# Designing a nanobody against a Hyphomicrobiales histidine kinase

The site on this histidine kinase from Hyphomicrobiales is a largely helical surface where nonpolar side chains lie beside acidic and basic ones. A binder must cover the nonpolar area while leaving the neighbouring charges either a partner or access to water.

Target sequence: MDMNTAPIFAPPDNPCELRGDHRPVDLVFLSRQTGGDRALEEEVLRLFAKQAAMLGDDLRTLTDNEQRKRQAHTLKGAARAIGAFGLADHALQIETEPDNPAPVTALLREVGTVRDYIASLLR

Starting nanobody (VHH): EVQLVESGGGLVQPGGSLRLSCAASGGTSDNDFTGWFRQAPGKEREFVAAIATDSGSTAYADSVKGRFTISADNSKNTAYLQMNSLKPEDTAVYYCAKLNPAFTFDWGQGTLVTVSS

Folding the sequences together gives this model.
Amino acid sequence: MDMNTAPIFAPPDNPCELRGDHRPVDLVFLSRQTGGDRALEEEVLRLFAKQAAMLGDDLRTLTDNEQRKRQAHTLKGAARAIGAFGLADHALQIETEPDNPAPVTALLREVGTVRDYIASLLR
Amino acid sequence: EVQLVESGGGLVQPGGSLRLSCAASGGTSDNDFTGWFRQAPGKEREFVAAIATDSGSTAYADSVKGRFTISADNSKNTAYLQMNSLKPEDTAVYYCAKLNPAFTFDWGQGTLVTVSS
């Protein structure tokens, strides 16, 4: 763990999380991660919406279990970094059981929900 | 993996200008997000500016709007921070960073900017 350059975003897999609202993205958490800088928040959210769509498409189409596990792990970490904890939970299910196709539909639905929410924040 | 080399820091008078460069090498995607952050002695690292190098979309902290301009040269994998109208409170170590797919930053080692009479 880097002491002086601790990431602005919380590390993945850290259980320290705030669950005060049920929004697709916990904005209190995100504000803490960005130091309250709105310009940074907006660019991070825009980038995340793009990345989540790409990783979701990978999880729909990839057949190799190792690739699916890696992509799910990446999506889980990214979602936790921005406060999309529900999406991260869906990604964890796929990471844990990469040969089980059943969780993919729920994950893709949540990706859509998160992306719509971000779009409403960015107008 | 990703290597970031900052340059262009130095000592400058208030009202002066500096241009910082951040050259990147290694595996990065075409949709790279490159940012500049700074850390003054005894303070937390703070955001300064960012550019999405694919789209050219930019963002700035309020404290630097109108004075700083971020740009990129994709052919050189280099981002630039033009700093004009510098003030003593801009004194800091400036870090460039690139956002990886897991949404953590890869950081350079920093370049010192000192604004003093």

All structures and binding outcomes here are computational predictions, not measurements. Residues are numbered sequentially along each chain, not by an antibody scheme.

At the start, the binder's CDR3 sets Phe103 against target Val44, Leu47, Phe48, Gln51, Ala78 and Ile82. CDR1 adds packing through Phe33, CDR2 makes polar contacts through Asp54 and Ser57, and framework Phe37 and Phe47 rest on target Leu40. Each trial makes one change to the reference, the best design so far, and is compared with it.

## Trial 1: proline 101 to threonine

It would seem that proline 101 to threonine leaves predicted affinity about where it was. In CDR3, the proline grazes target Thr74 and Ala78, and threonine does the same while also brushing Gln51. Neither side chain engages firmly, which may explain the tolerance. The reference keeps proline.

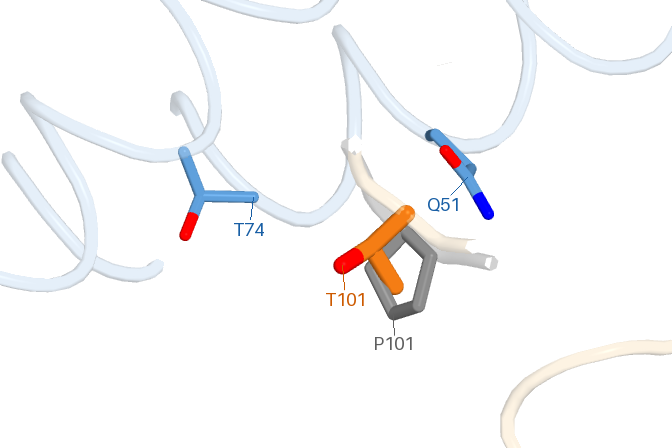
Proline 101 to threonine, with the old side chain in gray, the new one in orange, and target Gln51 and Thr74 in blue. In every panel, a dashed line is a polar contact in that particular model; only those that persist from model to model count as bonds in the text.

## Trial 2: serine 57 to alanine

The predicted outcome of serine 57 to alanine is a much less stable complex. This CDR2 serine hydrogen-bonds to target Glu43, and the alanine variant cannot be placed reliably on the target. Removing the hydroxyl probably deprives the carboxylate of a needed partner. Serine stays.

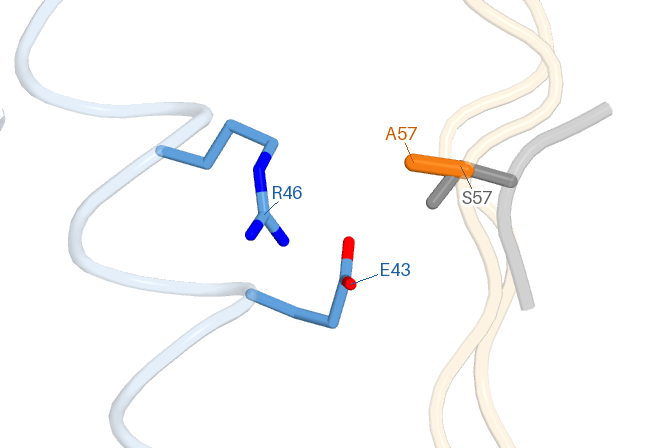
Serine 57 to alanine, with target Glu43 and Arg46.

## Trial 3: asparagine 31 to phenylalanine

With asparagine 31 to phenylalanine, modelled binding deteriorates versus the reference. The CDR1 asparagine only skims target Leu47, and the ring skims Gln51 instead. It apparently finds nowhere to bury its nonpolar surface, though such light contacts do not fully explain the decline. The change is dropped.

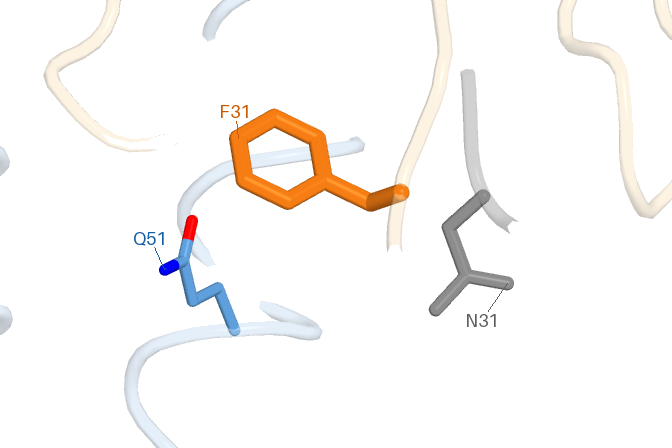
Asparagine 31 to phenylalanine near target Gln51, with the old binder laid onto the new pose.

## Trial 4: alanine 102 to glutamate

In silico, alanine 102 to glutamate improves affinity over the reference. The CDR3 alanine makes only glancing contact with target Thr74, Gly77, Ala78 and Ala81. Glutamate packs against target Thr74 and hydrogen-bonds to His73, so its length appears to bring an acceptor within reach of a partner that a methyl group cannot use. This variant becomes the reference.

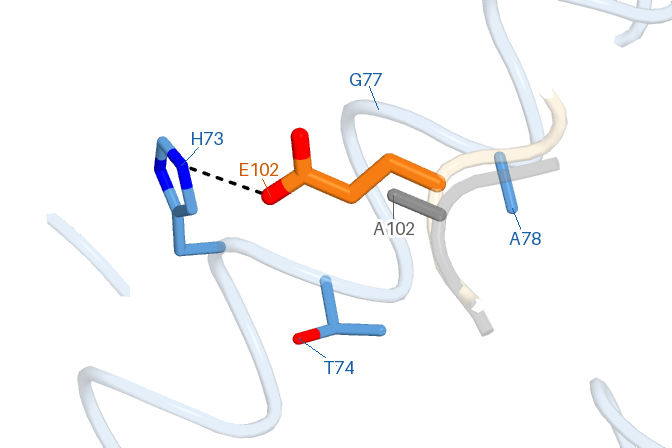
Alanine 102 to glutamate, with target His73, Thr74, Gly77 and Ala78.

## Trial 5: phenylalanine 33 to leucine

Predicted binding strength with phenylalanine 33 to leucine seems higher than for the reference. The CDR1 ring lies against target Leu40, Glu43 and Leu47, whereas leucine keeps only Glu43. Binder Phe103 picks up packing against target Gln51, but binder Phe37, Ala59 and Phe105 lose theirs against target Ile8, Glu43 and Phe9, respectively. The smaller side chain may let CDR3 settle better, although the contacts alone do not account for the gain. Leu33 joins Glu102 in the reference.

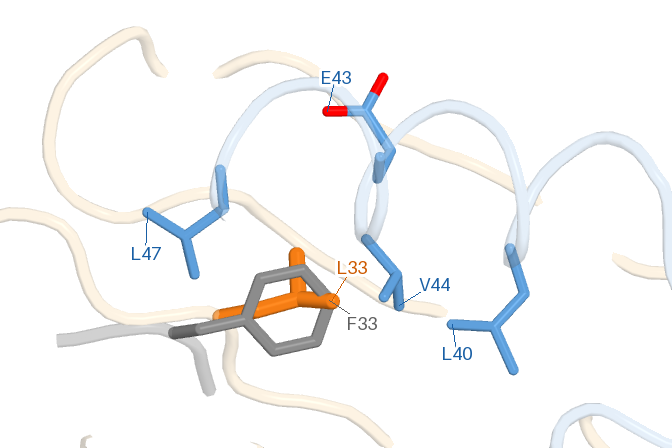
Phenylalanine 33 to leucine, with target Leu40, Glu43, Val44 and Leu47.

## Trial 6: serine 57 to arginine

Serine 57 to arginine would seem to leave computed affinity roughly unchanged. Arginine replaces the hydrogen bond to target Glu43 with a salt bridge and packs against both Glu43 and Arg46. It also brings its positive charge close to that of target Arg46, and the repulsion may cancel the benefit. The reference retains serine.

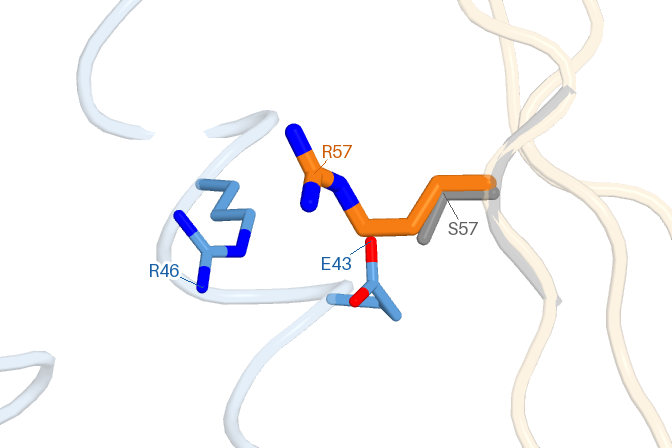
Serine 57 to arginine, with target Glu43 and Arg46.

## Trial 7: leucine 99 to glutamine

Leucine 99 to glutamine is predicted to destabilize the complex severely. In the reference, this CDR3 leucine only brushes target Leu47, yet the glutamine variant has no dependable bound arrangement. So light a contact does not explain the loss. Leucine may help shape the loop in a way that a polar amide cannot, and it is kept.

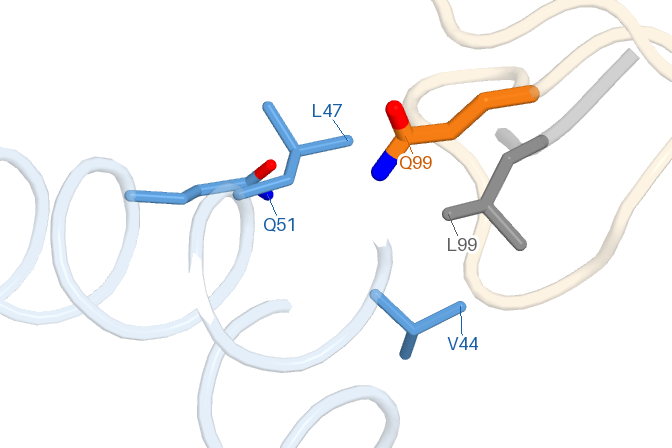
Leucine 99 to glutamine, laid onto the earlier design's pose, with target Val44, Leu47 and Gln51.

## Trial 8: phenylalanine 103 to leucine

On changing phenylalanine 103 to leucine, predicted binding weakens versus the reference. Leucine still packs against target Leu47, Phe48 and Ala78, but gives up the CDR3 ring's contacts with Val44, Gln51 and Ile82. The backbone hydrogen bond from binder Pro101 to target Gln51 also disappears. Leucine seems to have suitable chemistry but too little bulk for this patch, and phenylalanine stays.

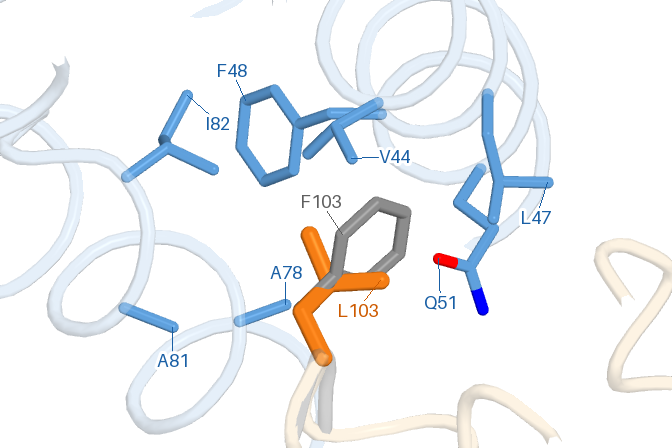
Phenylalanine 103 to leucine, with target Val44, Leu47, Phe48, Gln51, Ala78, Ala81 and Ile82.

## Trial 9: leucine 99 to isoleucine

In silico, affinity declines steeply with leucine 99 to isoleucine. Isoleucine lightly touches target Leu40 and Val44 as well as Leu47, but the binder shifts, and target Gln51 loses both its hydrogen bond to binder Pro101 and its packing with binder Phe103. The two side chains are nonpolar isomers, so shape is the likely cause: isoleucine branches closer to the backbone. The change is not kept.

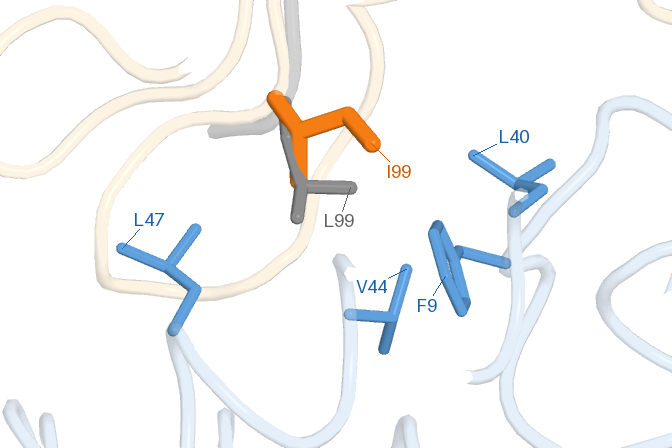
Leucine 99 to isoleucine near target Phe9, Leu40, Val44 and Leu47, with the old binder laid onto the new pose.

## Trial 10: leucine 99 to asparagine

Modelled binding strength with leucine 99 to asparagine seems far lower than for the reference. Where leucine grazes target Leu47, asparagine yields no trustworthy complex to inspect. It branches at the same carbon as leucine, which suggests that a similar outline is not enough without nonpolar character. Leucine remains.

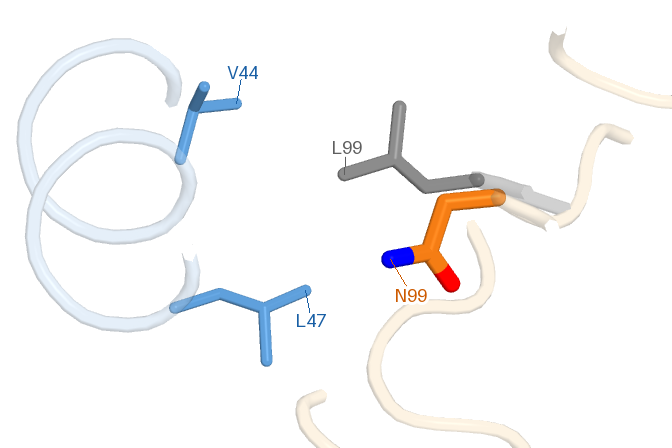
Leucine 99 to asparagine, laid onto the earlier design's pose, with target Val44 and Leu47.

## Trial 11: phenylalanine 103 to threonine

It would seem that phenylalanine 103 to threonine leaves predicted affinity far lower. The ring spans two target helices, one bearing Val44 and Phe48 and the other Ala78 and Ile82, while the threonine variant finds no convincing placement. A short, partly polar side chain probably cannot bridge them. The reference stands.

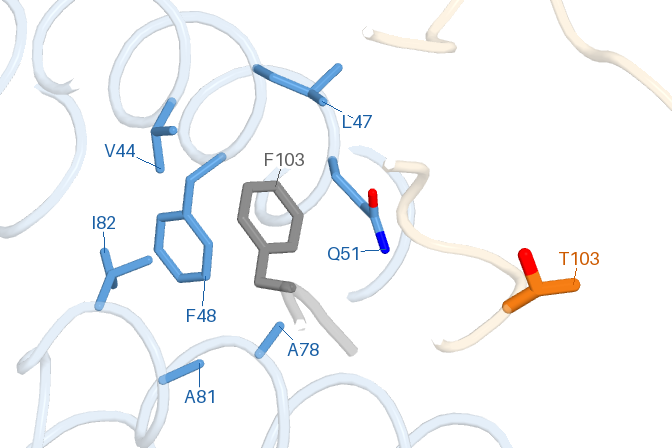
Phenylalanine 103 to threonine, laid onto the earlier design's pose, with target residues including Val44, Phe48, Ala78 and Ile82.

## Trial 12: leucine 99 to phenylalanine

The computed outcome of leucine 99 to phenylalanine is a greatly destabilized complex. The ring packs against target Phe9, Val44 and Leu47, where leucine merely skims Leu47, so the contacts do not explain the result. The added bulk may strain the loop or its surroundings. More contact need not mean a better design, and the change is discarded.

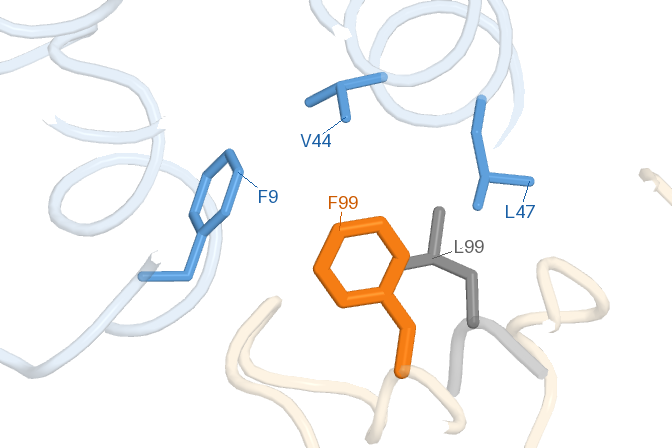
Leucine 99 to phenylalanine, with target Phe9, Val44 and Leu47.

## Trial 13: aspartate 30 to isoleucine

With aspartate 30 to isoleucine, predicted binding improves over the reference. Neither side chain at this CDR1 position makes lasting contact with the target. Elsewhere, target Arg46 gains a salt bridge with binder Asp54 and a hydrogen bond with binder Ser55, while binder Leu33 loses its packing against target Glu43. The benefit appears indirect, perhaps through an adjustment in how the loops sit. Ile30 is carried forward with Leu33 and Glu102.

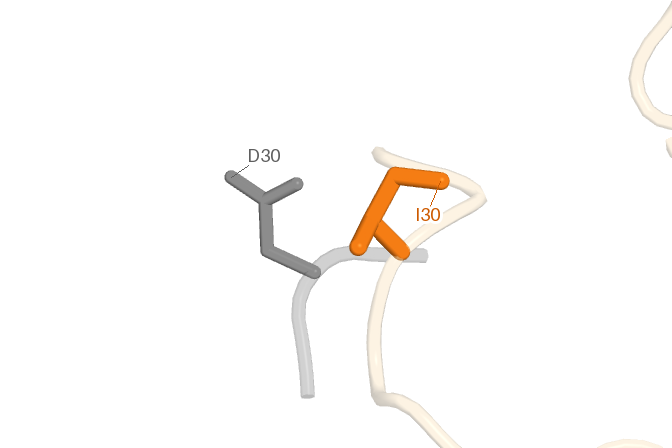
Aspartate 30 to isoleucine, with the old binder laid onto the new pose and no target residue close enough to draw.

## Trial 14: leucine 33 to aspartate

In silico, leucine 33 to aspartate sends affinity far below that of the reference. The leucine now rests on target Leu47, and the aspartate variant has no reliable bound position. A carboxylate here would probably face nonpolar surface and the like charge of target Glu43, a penalty that neither leucine nor phenylalanine pays. Leucine is retained.

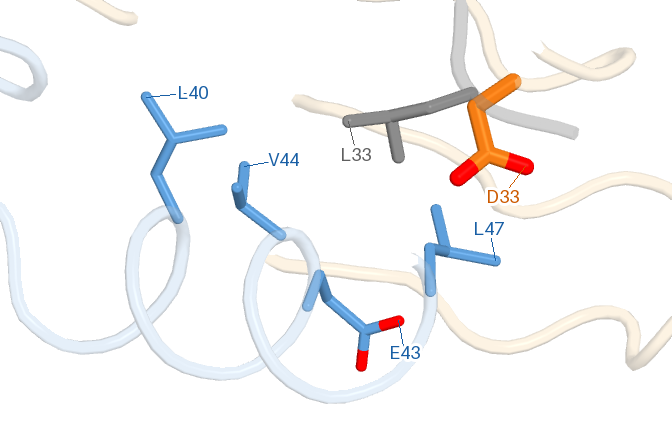
Leucine 33 to aspartate, laid onto the earlier design's pose, with target Leu40, Glu43, Val44 and Leu47.

## Trial 15: aspartate 54 to leucine

Expected binding strength with aspartate 54 to leucine is lower than for the reference. The CDR2 aspartate forms salt bridges with target Arg46 and Lys50. Leucine makes no persistent contact, and the hydrogen bond from binder Ser55 to target Arg46 goes too. A nonpolar side chain apparently offers this basic patch little, so aspartate stays.

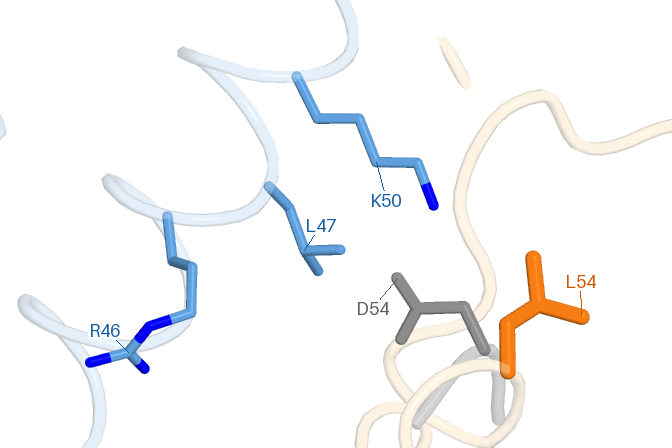
Aspartate 54 to leucine, with target Arg46, Leu47 and Lys50.

## Trial 16: phenylalanine 103 to valine

Phenylalanine 103 to valine would seem to leave modelled affinity much lower. The ring's broad packing around target Phe48 and Ala78 gives way to a complex that cannot be modelled with confidence. Valine is nonpolar yet fares like threonine, while the longer leucine loses less, suggesting that reach and size matter here. The change is rejected.

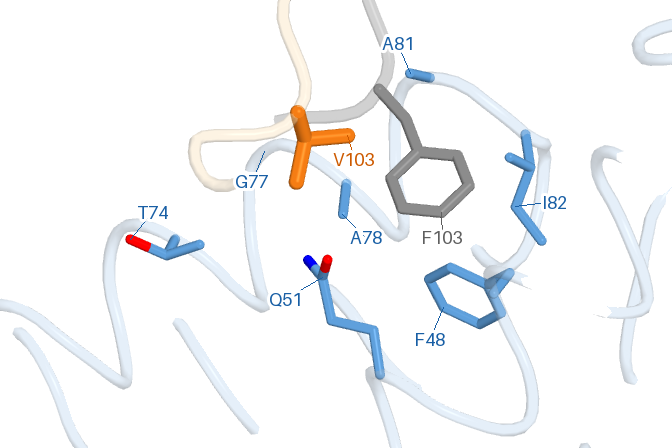
Phenylalanine 103 to valine, laid onto the earlier design's pose, with target residues including Phe48, Gln51, Ala78 and Ile82.

## Trial 17: threonine 104 to valine

The predicted outcome of threonine 104 to valine is a complex of about the same stability. The CDR3 threonine just reaches target Ala81, and valine has no consistent contact. The bonds from binder Asp54 and Ser55 to target Arg46 are lost without evident cost, which cautions against crediting them alone for the gain with Ile30. Threonine is kept.

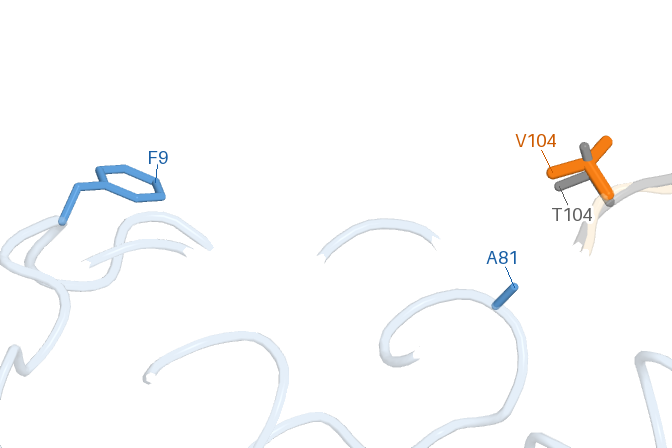
Threonine 104 to valine, with target Phe9 and Ala81.

## The resulting design

The best design combines aspartate 30 to isoleucine, phenylalanine 33 to leucine and alanine 102 to glutamate. It is predicted to bind far better than the starting nanobody, and its interface is modelled with confidence.

Final sequence: EVQLVESGGGLVQPGGSLRLSCAASGGTSINDLTGWFRQAPGKEREFVAAIATDSGSTAYADSVKGRFTISADNSKNTAYLQMNSLKPEDTAVYYCAKLNPEFTFDWGQGTLVTVSS

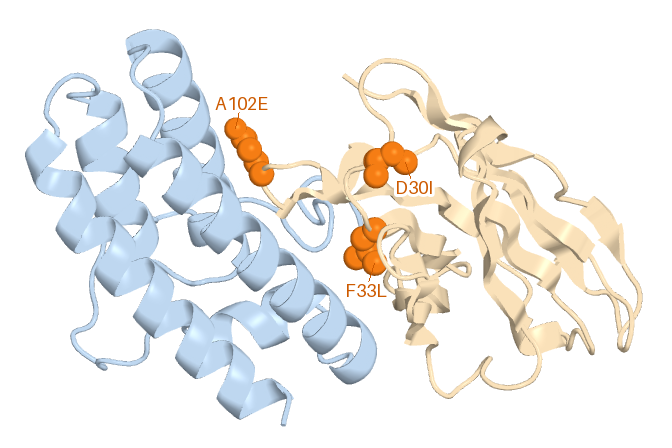
The whole final complex, with the target in pale blue, the binder in pale orange and the side chains that differ from the start as orange spheres.

## What this target wants from a binder

The predictions favor a large aromatic side chain at binder position 103, covering target Val44, Leu47, Phe48, Gln51, Ala78 and Ile82. They also favor leucine at two supporting positions: at 33, where it outperforms phenylalanine and aspartate, and at 99, where every replacement tried does far worse despite leucine's slight contact.

Around this core, they favor matched polar groups. Binder Glu102 reaches target His73, and binder Asp54 pairs with target Arg46 and Lys50. Position 57 appears to need a hydrogen-bond donor for target Glu43, with serine and arginine serving about equally. Isoleucine is preferred to aspartate at 30, apparently for indirect reasons, while positions 101 and 104 each tolerate the one change tried.

The changes to avoid, on these predictions, are shrinking Phe103, altering the shape or polarity of Leu99, putting a negative charge at 33 or a phenylalanine at 31, and replacing the polar groups at 54 and 57 with nonpolar ones.